Replacements in an antibody Fv against a crAss001_48 related protein

The surface this Fv covers is mostly helical, with acidic side chains and lysines interspersed among a few aliphatic residues. It belongs to a crAss001_48 related protein from Limosilactobacillus, and the sequence may represent just one domain. All structures and binding effects here come from computation, not measurement.

Target: MIKENEPDYIKRMHEELDMLGLRIEKLKAFYNTRYMRRLPEFTCYLMKKQLKLMKAYQETLKLRIKYEESEVKEHEESTGE

Starting Fv: VH: QVQLQESGPGLVKPSETLSLTCTVSGFSVSNYVLHWVRQAPGKGLEWLGVIYRSGQTAYNTPFTSRLTISVDTSKNQFSLKLSSVTAADTAVYYCARDNIQALDHWGQGTLVTVSS VL: EIVLTQSPDFQSVTPKEKVTITCRASQSVESNLHWYQQKPDQSPKLLIKHASTLESGIPSRFSGSGSGTDFTLTINSLEAEDAATYYCQQSESLAWTFGQGTKLEIK

Predicted complex (target, then binder):
Amino acid sequence: MIKENEPDYIKRMHEELDMLGLRIEKLKAFYNTRYMRRLPEFTCYLMKKQLKLMKAYQETLKLRIKYEESEVKEHEESTGE
Amino acid sequence: QVQLQESGPGLVKPSETLSLTCTVSGFSVSNYVLHWVRQAPGKGLEWLGVIYRSGQTAYNTPFTSRLTISVDTSKNQFSLKLSSVTAADTAVYYCARDNIQALDHWGQGTLVTVSS
Amino acid sequence: EIVLTQSPDFQSVTPKEKVTITCRASQSVESNLHWYQQKPDQSPKLLIKHASTLESGIPSRFSGSGSGTDFTLTINSLEAEDAATYYCQQSESLAWTFGQGTKLEIK
């Protein structure tokens, strides 16, 4: 795998991971504000569920990047470059 | 071979701005998430902040008003500016590369002493 | 902020013995916990990433385990060059935080 020639789809996965992380941080910050105590219980439940789903996506995306980068390296080695 | 190297003044006067540059080789600053971490003498590691591939930044809460992290892709460098320093800012400063949330390569560190 | 508490702070150990260092997080970090080694006058070096994945080039005597709030770094037969300070670090939430460190010395 050549760092500067990483396939565009892997580069996009890295960028998505960055942005997902920032969105998760924003949601965490709002969830911890005192405004949360004034929201309906069902709204708080849905926001907590949303955070859990975003975290699950984040973990999956990390694994996809790791897998795809290892596949690119194997292909490069098998073709002699 | 991935390398990071911090540079800047070793002595900074109180109330002035601490300015450091990290010069990297073996990778492009535009392709990785990059961090600054510091370590006061005899103390542990303290995360300062991050710059993402997009140029967006995030800073540790105590530094939000004083810290700026920026990137210069043409020189393959990224930098730290910490304003209004005090003796509490005396530390070894490290730049580090992030690969999927782990800091896989670190610079050698540079000691900055804040003293009048 | 997620606080990481390591145990012990300091340990003097005999070569060839098994060493266990623990890291406890104040709230779940899932598997977003990493371990670094720092020798005197050197920068930190990544050992274990994502709780249990050994970084390339790190000797197999190092291993990591745990998830959630309780994590362990194990050195399965201590070598003299393993004398260092060890740090855990979480990347679950910004701001990222490190444990206070565990210093290992050779007896």

Binder residues carry H: for the heavy chain or L: for the light chain, and target residues have no prefix. Numbering runs sequentially along each chain, without an antibody scheme. Each mutant is built from and compared with the baseline, the best design so far.

1. H:Y52L + L:L94H. H:Tyr52 in CDR-H2 rests against Asp18 and Leu22, while L:Leu94 in CDR-L3 lies on Glu25 and hydrogen bonds to it through the backbone. Predicted binding under this pair is severely impaired. The mutant has no reliable pose, so its contacts are unknown. Losing the aromatic ring may matter, but either replacement could be responsible.

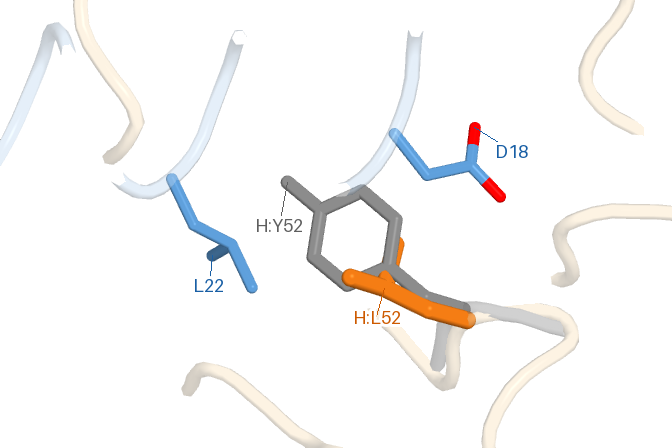
H:Y52L beside Asp18 and Leu22, with the old side chain gray, the new one orange and target residues blue. Dashes in these pictures mark polar contacts in a single prediction; the discussion ignores those that don't recur across predictions.

2. H:R53G + L:S93T. H:Arg53 forms a salt bridge with Asp18 and both touches and hydrogen bonds to His14. L:Ser93 hydrogen bonds to Lys28. If both are replaced, binding is expected to fall sharply. No trustworthy complex emerges. Glycine cannot supply arginine's charge or reach, a plausible cost, although the threonine's effect is not separated.

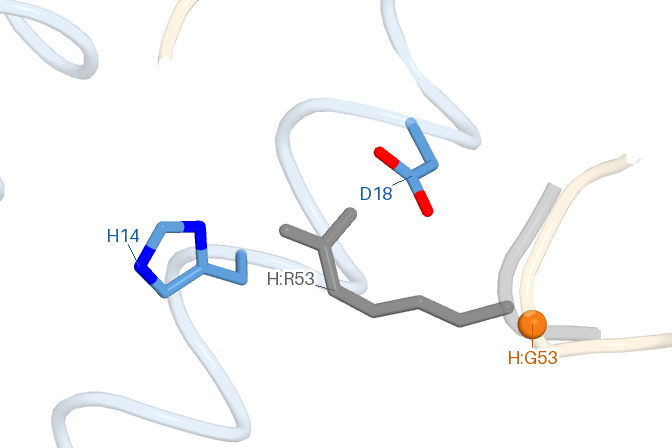
H:R53G overlaid on the baseline pose, with His14 and Asp18.

3. H:Q56F + L:N32Y. H:Gln56 leans on Leu22, and L:Asn32 in CDR-L1 hydrogen bonds to Glu59 and Lys62. There is reason to expect much weaker binding from this pair. The Fv cannot be placed with confidence. Both replacements exchange an amide for a bulky ring, so crowding or lost hydrogen bonds could be at work.

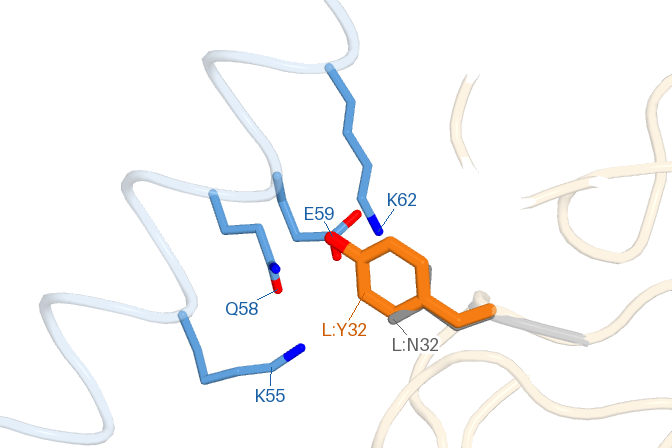
L:N32Y overlaid on the baseline pose, with Lys55, Gln58, Glu59 and Lys62.

4. H:V33H + H:Y52N. H:Val33 in CDR-H1 only grazes Asp18, which H:Tyr52 covers along with Leu22. Modelled binding is greatly impaired, again without a dependable pose. Asparagine may be too small to stand in for the ring, and histidine may fit poorly next to it.

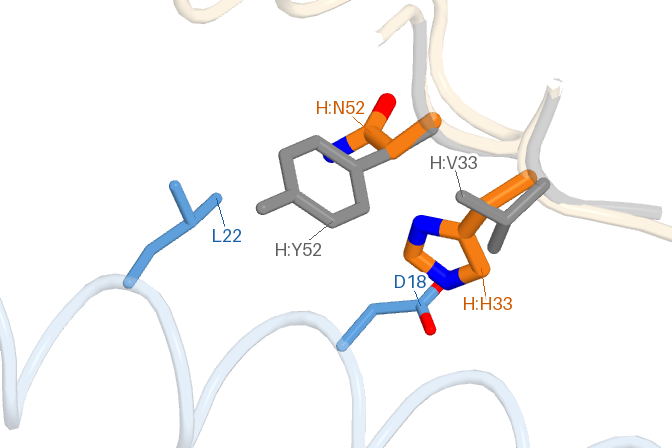
H:V33H + H:Y52N overlaid on the baseline pose, with Asp18 and Leu22.

5. L:E92Y. L:Glu92 in CDR-L3 forms salt bridges with Lys28 and Lys55, plus a backbone hydrogen bond to Lys28. If tyrosine goes in, predicted binding drops steeply. The pose is uncertain, but this time a single replacement is responsible. The two lysines probably need a negative partner, which a large neutral ring cannot provide.

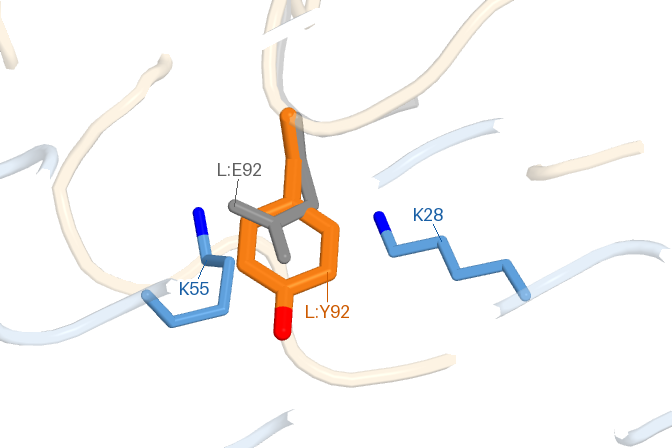
L:E92Y overlaid on the baseline pose, with Lys28 and Lys55.

6. L:T53E. L:Thr53 in CDR-L2 makes only glancing contact with Lys66. This replacement is expected to strengthen binding. L:Glu53 lies against Lys66 and forms a salt bridge with it, and H:Ile100 gains contact with the same lysine. The longer, charged side chain probably helps hold Lys66 against the Fv. This mutant becomes the baseline.

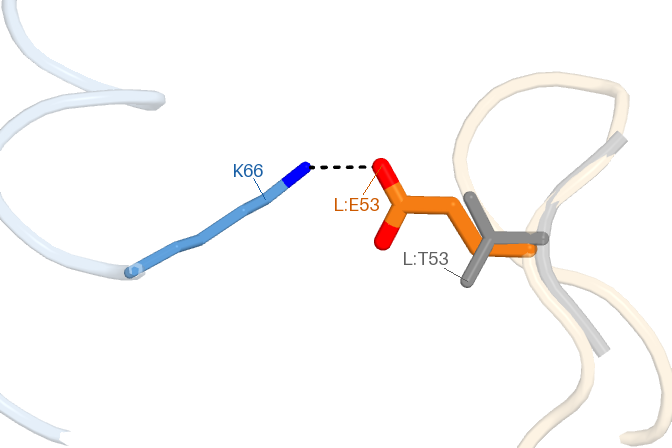
L:T53E with Lys66.

7. H:A58K + L:E92D. H:Ala58 in CDR-H2 has no persistent target contact, while L:Glu92 bridges Lys28 and Lys55. Computed binding is improved, and both replacements carry forward. H:Lys58 reaches Leu22, presumably using its aliphatic stem. L:Asp92 retains both salt bridges and the backbone hydrogen bond, suggesting that charge matters more than length here. L:Asn32 loses its hydrogen bond to Glu59. Neither replacement can be credited alone.

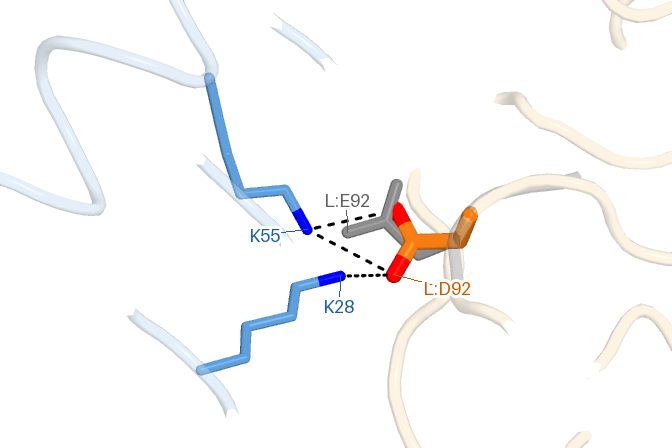
L:E92D with Lys28 and Lys55.

8. H:F27L + L:E30K. H:Phe27 brushes Ile2 and Glu4, and in this baseline L:Glu30 forms a salt bridge with Lys55. If the pair is applied, binding is predicted to go down. H:Leu27 contacts Glu4, L:Lys30 contacts Glu59, and L:Asn32 regains its bond to Glu59. However, L:Asp92 loses both links to Lys28 and sits near the like-charged Glu59, while H:Arg53 loses its hydrogen bond to His14. The charge reversal may unsettle the surrounding network, though it is not tested alone.

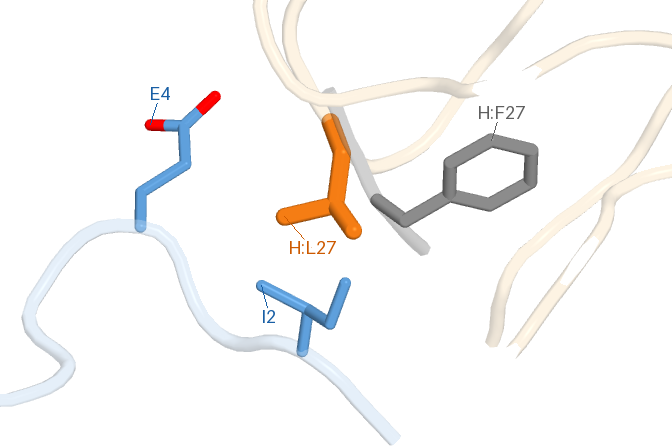
H:F27L with Ile2 and Glu4.

9. H:Q101T. H:Gln101 in CDR-H3 lies against Lys62 and hydrogen bonds to it. There is reason to expect weaker binding with threonine. H:Thr101 makes no lasting target contact. It is still polar, but apparently too short to reach the lysine.

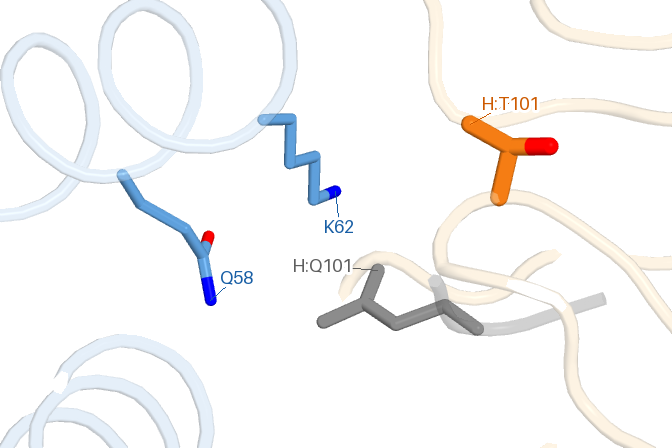
H:Q101T with Gln58 and Lys62.

10. H:L34H + H:N99H. H:Leu34 has no regular contact with the target, and H:Asn99 in CDR-H3 just skims His14. Predicted binding is improved, making this the baseline. H:His99 hydrogen bonds to Glu69, H:His34 still has no steady target partner, and H:Ile100 gives up its contact with His14. The added hydrogen bond is the simplest explanation, but an indirect contribution from H:His34 remains possible.

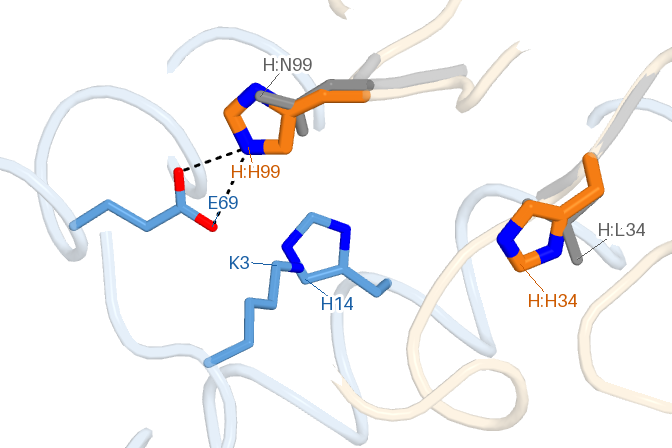
H:L34H + H:N99H with Lys3, His14 and Glu69.

11. H:R53S + H:H99Y. H:Arg53 engages His14 and Asp18, and H:His99 bonds to Glu69. With both replaced, modelled binding goes down a long way. H:Tyr99 keeps the Glu69 bond and adds packing against Lys3 and His14, whereas H:Ser53 manages only a hydrogen bond to Asp18. The extra packing probably cannot repay the loss of arginine. That agrees with mutant 2, although neither isolates this position.

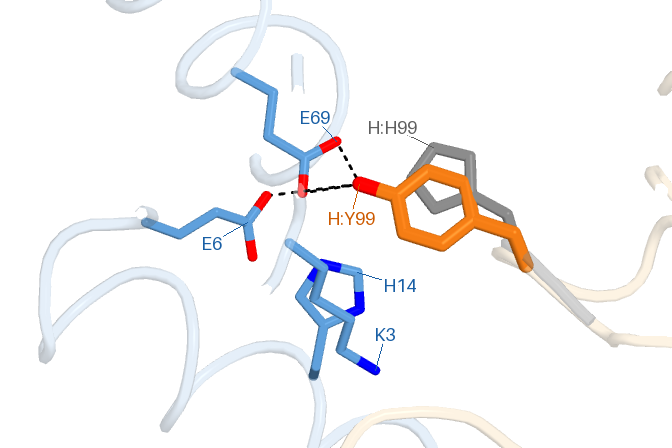
H:H99Y with Lys3, Glu6, His14 and Glu69.

12. H:S28T + H:I100P. H:Ser28 has a backbone hydrogen bond to Glu4, and H:Ile100 nestles among Lys62, Ile65 and Lys66. The pair is expected to make binding far weaker. H:Thr28 keeps the backbone bond, but H:Pro100 touches Leu17 instead of those three residues, and L:His50 loses its packing and hydrogen bond with Lys66. Proline is the likelier cause, since it removes a branched hydrophobic side chain and constrains the loop.

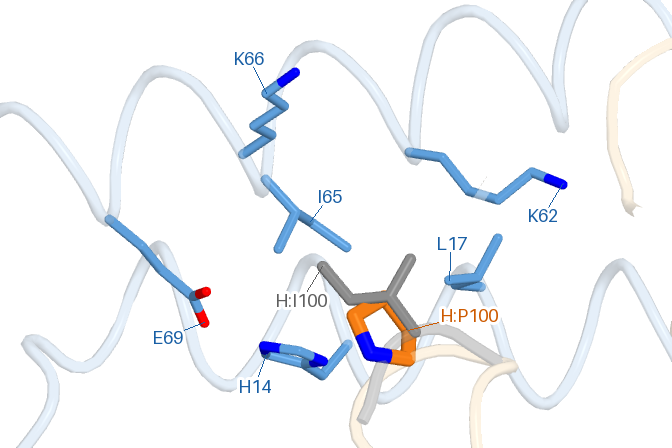
H:I100P with His14, Leu17, Lys62, Ile65, Lys66 and Glu69.

13. H:S28H + H:Y32R. Both positions face the target's N-terminal loop, where H:Ser28 bonds to Glu4 and H:Tyr32 rests on Lys3. Predicted binding is roughly preserved, and the baseline stays. H:His28 keeps the backbone bond and adds contact with Ile2 and Glu4, while H:Arg32 hardly reaches Glu4 and Glu6. A gain may cancel a loss, or this edge may contribute little.

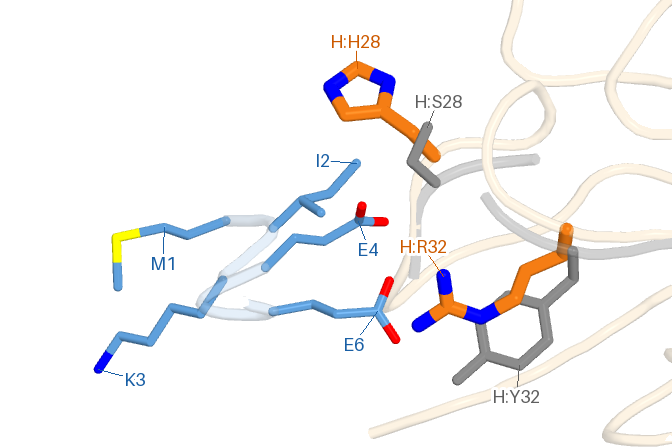
H:S28H + H:Y32R with Met1, Ile2, Lys3, Glu4 and Glu6.

14. H:Y32I + H:Y52Q. H:Tyr32 covers Lys3, and H:Tyr52 covers Asp18 and Leu22. If both rings are replaced, computed binding goes down. H:Ile32 has no stable contact and H:Gln52 only brushes the tyrosine's former partners, although H:Phe27 now settles against Glu4. Lost packing at either position could explain the decline.

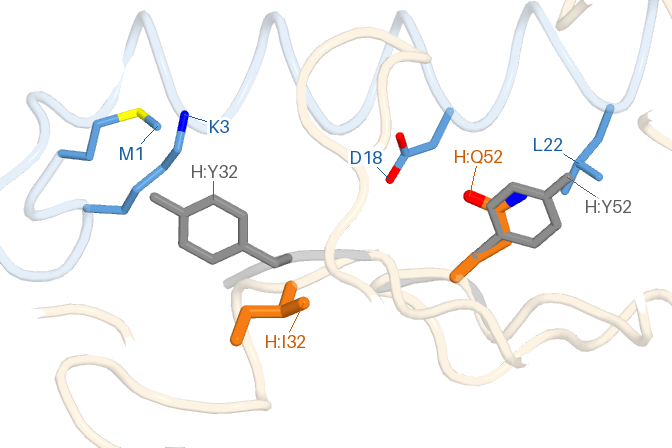
H:Y32I + H:Y52Q with Met1, Lys3, Asp18 and Leu22.

15. H:Y52G. Here the tyrosine over Asp18 and Leu22 is replaced alone. There is reason to expect much weaker binding. H:Gly52 scarcely touches Asp18 and leaves Leu22. Neighbouring H:Arg53 trades its Asp18 salt bridge for one with Glu6, gaining a backbone hydrogen bond to Asp18. The ring therefore seems both to supply packing and to help position the arginine.

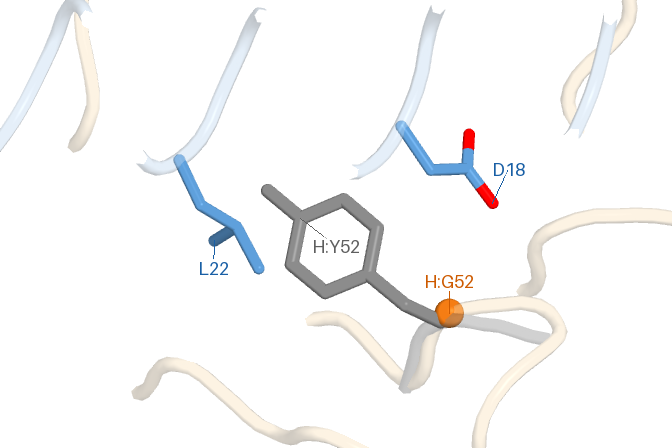
H:Y52G with Asp18 and Leu22.

The best design overall is mutant 10, which carries H:L34H + H:A58K + H:N99H + L:T53E + L:E92D and is predicted to bind far better than the starting Fv.

Final Fv: VH: QVQLQESGPGLVKPSETLSLTCTVSGFSVSNYVHHWVRQAPGKGLEWLGVIYRSGQTKYNTPFTSRLTISVDTSKNQFSLKLSSVTAADTAVYYCARDHIQALDHWGQGTLVTVSS VL: EIVLTQSPDFQSVTPKEKVTITCRASQSVESNLHWYQQKPDQSPKLLIKHASELESGIPSRFSGSGSGTDFTLTINSLEAEDAATYYCQQSDSLAWTFGQGTKLEIK

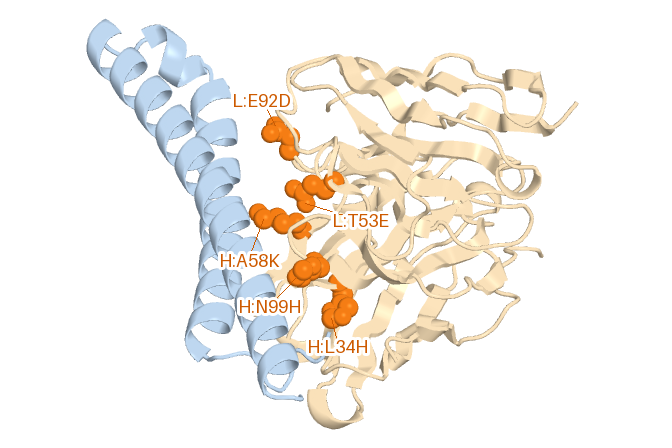
The final complex, with the target pale blue, the binder pale orange and side chains that differ from the start as orange spheres.

For this target, the predictions favor acids facing the helical lysines: a carboxylate at L:92 for Lys28 and Lys55, and glutamate at L:53 for Lys66. Around His14, Asp18 and Leu22, they favor the ring of H:Tyr52 next to the long, positive H:Arg53. In CDR-H3, they favor hydrophobic H:Ile100 against Lys62, Ile65 and Lys66, with the long amide of H:Gln101 reaching Lys62. A hydrogen bond partner for Glu69 at H:99 and a side chain that reaches Leu22 from H:58 also look useful. The evidence for H:53, H:58, H:99 and H:100 comes only from paired replacements, so it is less direct.

The predictions argue against shrinking H:Tyr52, shortening H:Gln101 or putting a neutral ring at L:92. With less certainty, they also disfavor small residues at H:53, proline at H:100, lysine at L:30, and aromatic rings at H:56 and L:32 together.